User: Which surface does this binder cover? The target is a Clan AA aspartic protease from Chitinophagales, and the binder is a 94-residue minibinder.

Target: MVKKIKVPLEILALQEDGHHIFLNGTIGNHSVRLLIDTGASKTVIDKNFISEKIPELRLEQTDQLTTGVGTNTIQSEFTRMKSLTLGSIRVSPYIVAVLDLKHVNETYGVIKLPSIQGVIGCDLLVQYNAIINFKKKQLRLKYKDKK

Starting binder: GSSRYVEELELKFAKFVLLYLKARLRRTKDPEEVLRLLLRLRSVFKSFGPPYEKFDRLFEAAENGARTVEGLEKLIDRLLEAVEEAERENRRRQ

Co-folded model of the target and the binder:
Amino acid sequence: MVKKIKVPLEILALQEDGHHIFLNGTIGNHSVRLLIDTGASKTVIDKNFISEKIPELRLEQTDQLTTGVGTNTIQSEFTRMKSLTLGSIRVSPYIVAVLDLKHVNETYGVIKLPSIQGVIGCDLLVQYNAIINFKKKQLRLKYKDKK
Amino acid sequence: GSSRYVEELELKFAKFVLLYLKARLRRTKDPEEVLRLLLRLRSVFKSFGPPYEKFDRLFEAAENGARTVEGLEKLIDRLLEAVEEAERENRRRQ
């Protein structure tokens, strides 16, 4: 059976230029603010958030070059994310990149905007057949209930 | 160092902040307030390290003229141009 959910979006827009799109979710028992970036091939979680709130989560490094989230770097970190919830959906476990977003968040801090704890990339958006509705400020996710 | 994607996000967020400050300057006509926020942004650029040295030089060049609405708007525009060039350079580094 196909199910649909709608997750509220926050859209920060300047008049003619500059739109940033966020949503709120949870990782475990912690609220997270996530940027939507259709230009990112992988979903990303902030390393500082993990170290501070989920220090027990094991991070792995890959022996292979990783593309689609950034430069070809051997030092990329990844983890299996099992506890991400968006709206009423617990997202199926999959591998996310772990990157340090400290300086990204410091930049927003100049004008007192809230920090982000991650970035939702195309991997998740494609998996859940996402629709970004700018008029209604909603992200629609669609999935098949396997039970 | 930082991955190319993290650098891309840093530039994207810096661009947003600069556009926000430009709009705020036009609306409030308060150059001292906007200068304070720009100097805070300057400090953040220094924490990115040497690749952002160009931005620091733009602040230095503007120091004598940055007390007016007109002078600050020119500084913001130059910073926006520098961020856009850095975005193009970052895409080429693949």

Model: It covers the target's helix from His103 to Ile111 and nearby strands bearing Leu14, His20 and Asp37, using its own first two helices. Structures and outcomes here are inferred from computed predictions, not measured. Substituted residues are always the binder's, and the residues they touch are the target's.

User: What about Leu9 to Phe with Leu37 to Arg? Leu9 rests on Val104, and Leu37 grazes Val110.

Model: This mutant is far inferior by the score. Phe9 adds Leu35, while Arg37 meets the like-charged Lys112. Crowding or repulsion could be responsible.

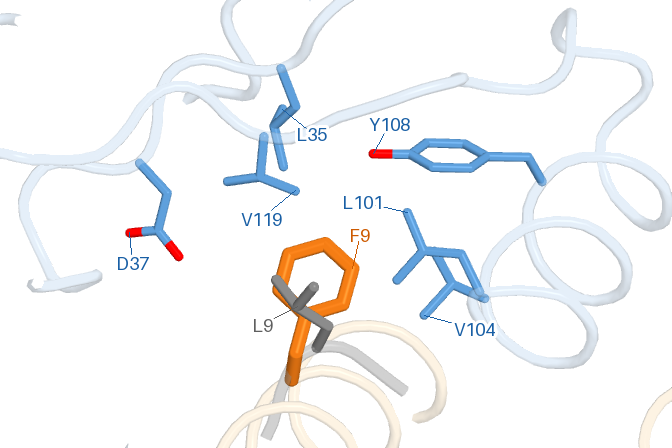
Leu9 to Phe near Leu35 and Val104, with the old side chain gray, the new orange and target residues blue. In every panel, a dashed line is a polar contact in that particular model; the description keeps to bonds found in a majority of the models.

User: And Leu37 to Met, Leu41 to Ile and Val44 to Tyr? Leu41 lies against Val110, and Val44 against Glu106.

Model: Predicted binding is greatly reduced. Met37 reaches Val110 and Ile111, and the other two keep their partners, but binder Arg40 loses its hydrogen bond to Gly109's backbone. The bulky tyrosine may push the helices apart.

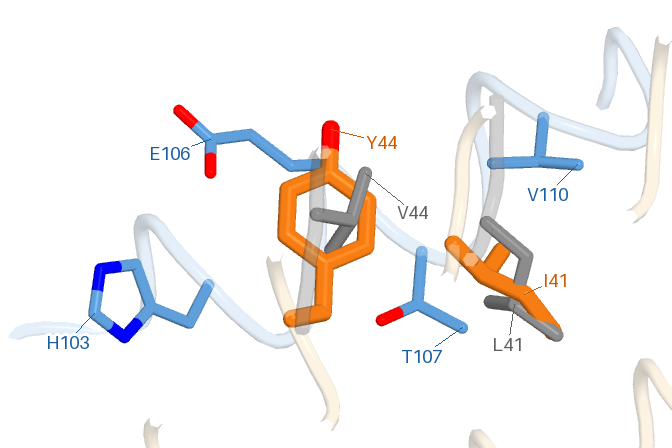
Val44 to Tyr and Leu41 to Ile beside Glu106 and Val110.

User: Phe13 to Gln, Val17 to Met and Tyr20 to Pro? Phe13 nestles among His20, Leu35, Val104, Thr107, Tyr108 and Ile116, while the other two share Ile111.

Model: These are predicted to impair binding severely, and no reliable docked arrangement emerges. Proline probably disrupts the first helix, though the substitutions cannot be separated.

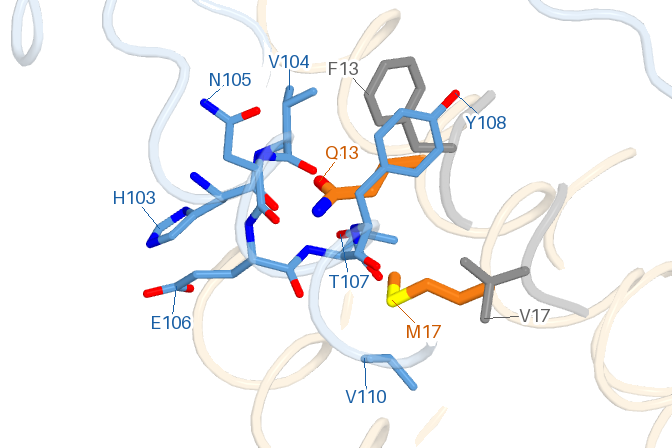
Phe13 to Gln and Val17 to Met near Thr107 and Tyr108, overlaid on the earlier pose.

User: Tyr5 hydrogen-bonds to Asp37 and touches Ala40, and Arg40 contacts Gly109 and Val110. What of Tyr5 to Phe with Arg40 to Leu?

Model: Predicted binding is reduced. Phe5 sits against Ala40, Val44 and Leu99, and Leu40 keeps Val110. Both hydrogen bonds vanish, and greasy contact apparently does not compensate.

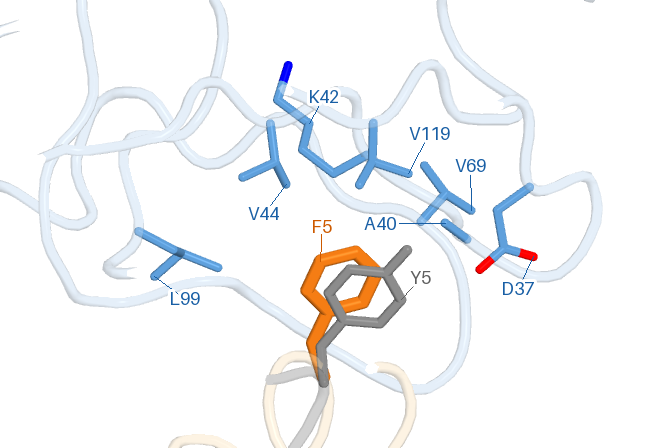
Tyr5 to Phe near Asp37, Ala40 and Leu99.

User: Tyr5 to Leu, Leu9 to Met and Phe48 to Leu? Phe48 leans on His103.

Model: The mutant is inferior by the score. Leu48 retains His103, Met9 moves to Leu101 and Val119, and Leu5 touches Leu99. Losing the bond to Asp37 is again a plausible cost.

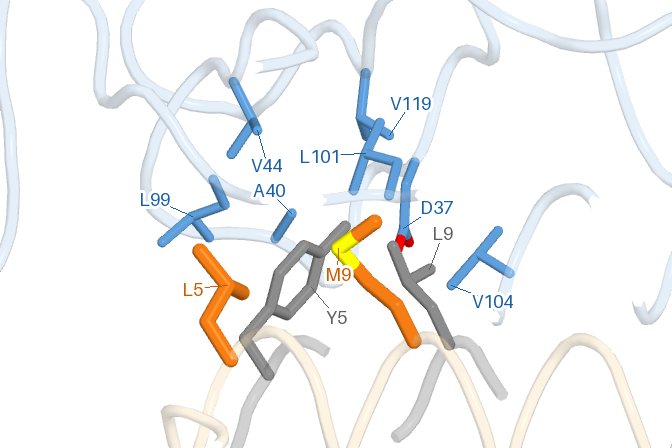
Tyr5 to Leu and Leu9 to Met near Asp37, Leu99 and Val119.

User: Ser2 to Gln with Val44 to Ile? Ser2 has no lasting contact, and Val44 touches Glu106.

Model: The pair is predicted to improve binding and becomes the current lead. Ile44 spans His103 and Glu106, Gln2 brushes Asp100 and His103, and binder Glu10 gains a hydrogen bond to Thr107. One extra carbon may fill space without tyrosine's bulk, although Gln2 could contribute.

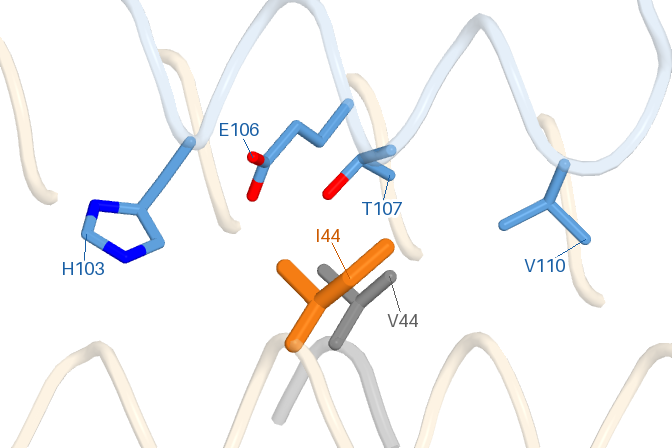
Val44 to Ile beside His103 and Glu106.

User: Next, Leu9 to His, Leu19 to Tyr and Leu37 to Pro? In the current lead, Leu9 touches Val104, Leu19 meets Leu14 and Asp17, and Leu37 rests on Val110.

Model: By the score, this is far inferior. His9 hydrogen-bonds to Asp37 in place of binder Tyr5, and Tyr19 loses Leu14. Pro37 hardly reaches Val110 and may distort the second helix.

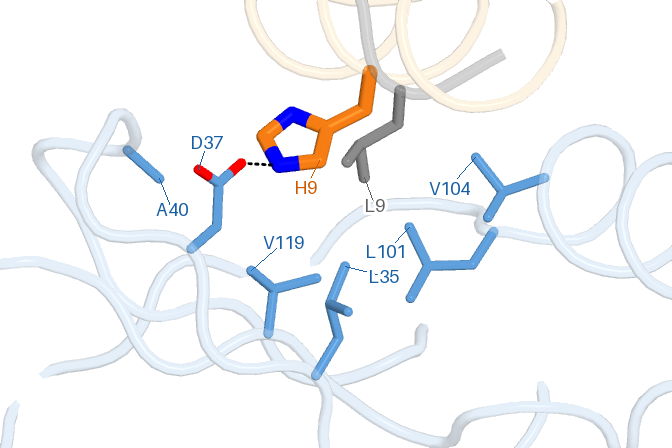
Leu9 to His near Asp37 and Val104.

User: Lys12 to Ala, Leu19 to Ile and Leu21 to Val? They touch His20, Leu14 with Asp17, and Ile111, respectively.

Model: They are predicted to impair binding. Ile19 contacts Leu14 and Gln15, while Ala12 and Val21 only skim their old partners. Shorter side chains probably leave looser packing.

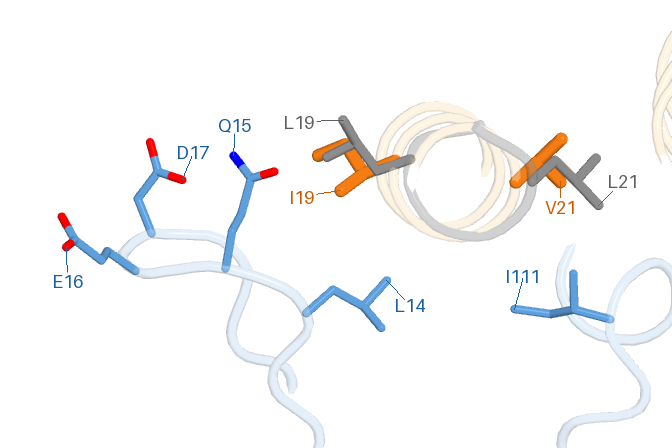
Leu19 to Ile and Leu21 to Val near Leu14, Gln15 and Ile111.

User: Arg4 to Leu, Phe13 to Ala and Leu37 to Arg? Arg4 has no persistent partner here, Phe13 has its broad pocket, and Leu37 touches Val110.

Model: Predicted binding is improved, making this the current lead. Ala13 touches just Thr107 and Tyr108, Leu4 stays free, and Arg37 grazes Val110 through Lys112. Binder Lys15 gains a salt bridge to Asp17. A small residue at 13 may let the helix settle better, but no substitution is isolated. Arg37 is evidently tolerable here, which shifts suspicion for the first mutant toward Phe9.

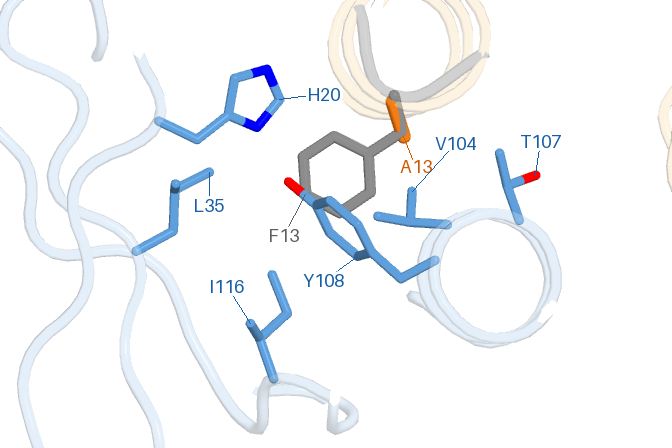
Phe13 to Ala facing Thr107 and Tyr108.

User: Phe16 to Leu with Phe48 to Arg? Phe16 lies among Leu12, Leu14, Gly18, His20, Ile111 and Leu113, and Phe48 is on His103.

Model: Predicted binding is essentially unchanged. Leu16 keeps Leu12, Leu14 and His20 and adds Tyr108, while Arg48 hydrogen-bonds to His103. Neither site seems to require a ring.

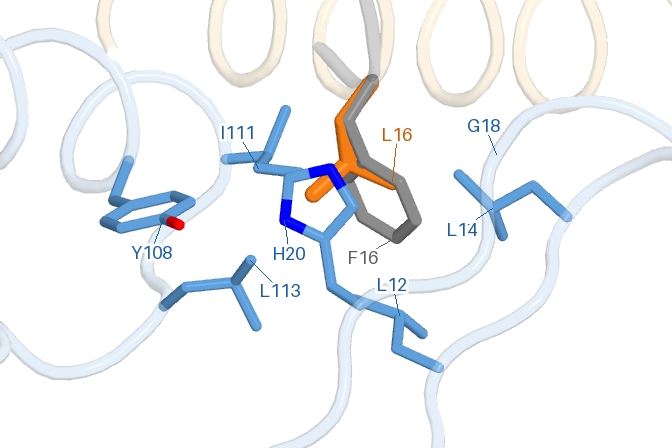
Phe16 to Leu among Leu12, Leu14, His20 and Tyr108.

User: Lys12 to Arg, Tyr20 to Trp and Glu84 to Asp? Lys12 brushes His20 and Asp37, Tyr20 covers Leu14 and Ile111, and Glu84 sits near the like-charged Asp17.

Model: The mutant is about level by the score. Arg12 forms a salt bridge with Asp37, Trp20 keeps only Ile111, and Asp84 withdraws. Binder Lys15 loses its bridge, so gains and losses may cancel.

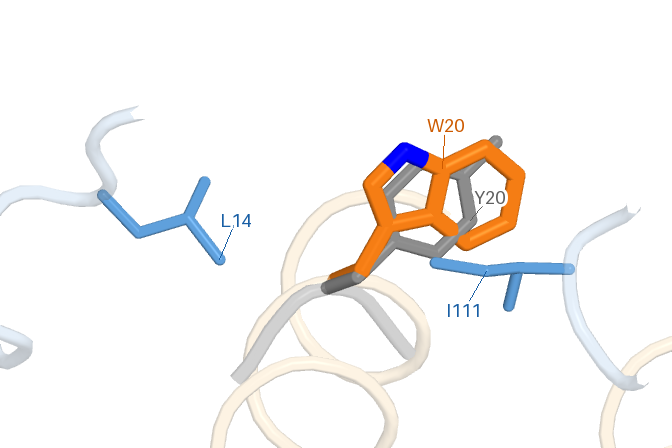
Tyr20 to Trp near Leu14 and Ile111.

User: Gly1 to Ser, Lys12 to Met and Phe48 to Met? Gly1 has no regular partner, and the others sit as before.

Model: Predicted binding hardly moves. Ser1 grazes Ile74, Met12 skims His20 and Leu35, and Met48 holds His103, suggesting these positions are permissive.

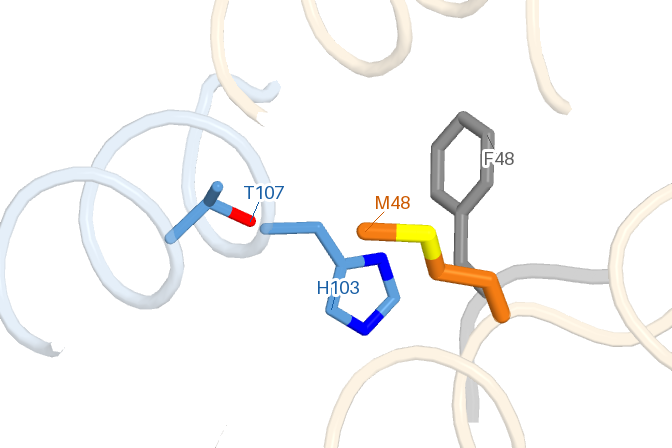
Phe48 to Met beside His103.

User: Ser3 to Gly, Phe16 to Tyr and Ser47 to His? Ser3 brushes Leu99, Phe16 fills its pocket, and Ser47 hydrogen-bonds to His103.

Model: The score rates it much like the current lead. Gly3 loses contact, Tyr16 keeps most partners, and His47 rests against His103, perhaps offsetting the lost bond.

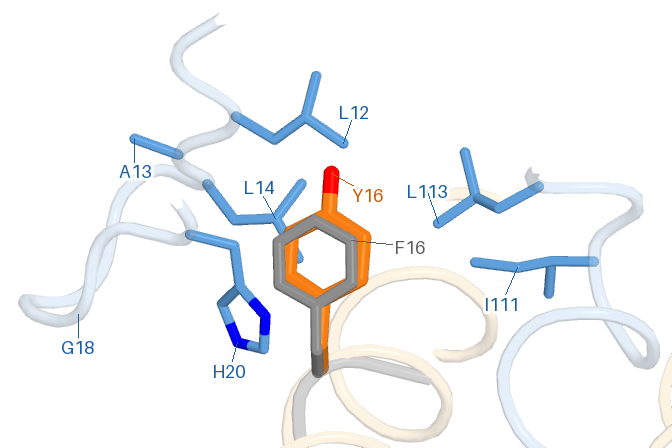
Phe16 to Tyr among Leu12, Leu14, His20 and Ile111.

User: Lys15 to Gln with Arg40 to Leu? Lys15 pairs with Asp17, and Arg40 now touches only Val110.

Model: There is no clear change in predicted binding. Gln15 merely grazes Asp17, so that salt bridge looks dispensable. Leu40 keeps Val110, which hints that Phe5 caused the earlier loss, though Arg40 then had a hydrogen bond to lose.

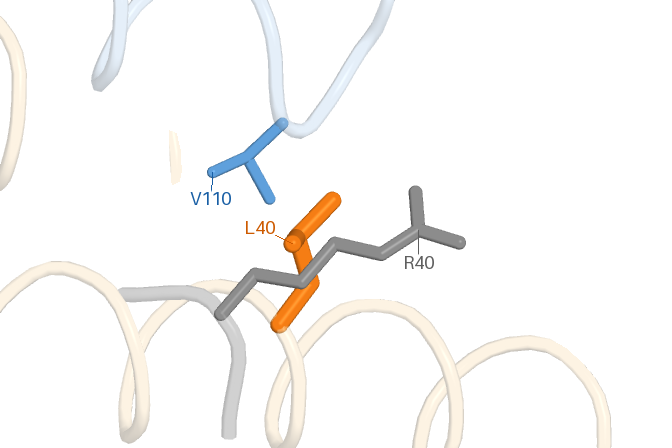
Arg40 to Leu against Val110.

User: Tyr5 to Lys, Leu9 to Arg and Val17 to Ile? Tyr5 bonds to Asp37, Leu9 lightly touches a mostly hydrophobic patch including Leu35 and Val119, and Val17 meets Thr107, Val110 and Ile111.

Model: Predicted binding is sharply reduced. The binder shifts, Lys5 loses contact, Arg9 lies on Val119, and Ile17 adds Tyr108. Losing the tyrosine and putting charge against a greasy patch are the likely costs.

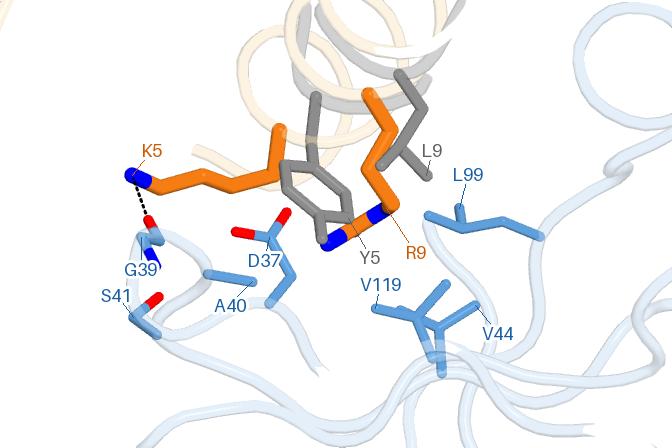
Tyr5 to Lys and Leu9 to Arg near Asp37, Ala40 and Val119.

User: Lys12 to Asn, Phe16 to Met and Phe48 to Leu? These border His20, the Leu14 pocket and His103, respectively.

Model: Predicted binding stays about the same. Asn12 brushes His20, Met16 occupies much of the pocket, and Leu48 keeps His103. Flexible hydrophobic side chains apparently can stand in for both rings.

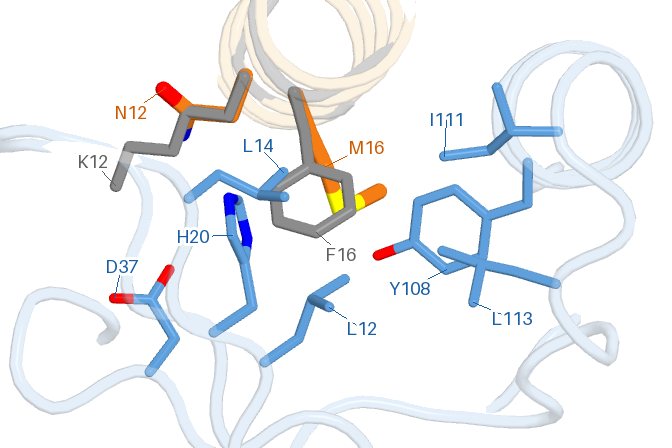
Phe16 to Met and Lys12 to Asn near Leu14, His20 and Asp37.

User: Which design is best overall, and what does this target want?

Model: The best carries Gln2, Leu4, Ala13, Arg37 and Ile44. It is superior to the start by the score, with a confidently predicted interface.

Final binder: GQSLYVEELELKAAKFVLLYLKARLRRTKDPEEVLRRLLRLRSIFKSFGPPYEKFDRLFEAAENGARTVEGLEKLIDRLLEAVEEAERENRRRQ

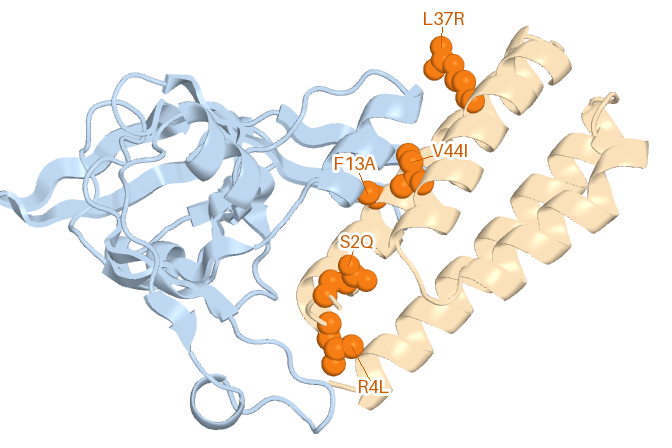
The final complex, with the target pale blue, the binder pale orange and changed side chains as orange spheres.

The predictions favor binder Tyr5 bonding to target Asp37, and leucine at 9. Every mutant altering either fares worse, though always alongside other substitutions. They also favor binder Glu10 bonding to Thr107, a small Ala13 facing Thr107 and Tyr108, and a moderately sized Ile44 against His103 and Glu106.

Binder position 16 suits a sizeable, largely hydrophobic side chain, ringed or not, while Val17, Leu19, Tyr20 and Leu21 cover the target's patch of Leu14, Val110 and Ile111. Positions 12 and 48 accept varied chemistry, and salt bridges from 12 or 15 show no clear predicted benefit. The results argue against proline in the contacting helices, a large ring at 44, charge at 9, and shortening 12 and 21 together.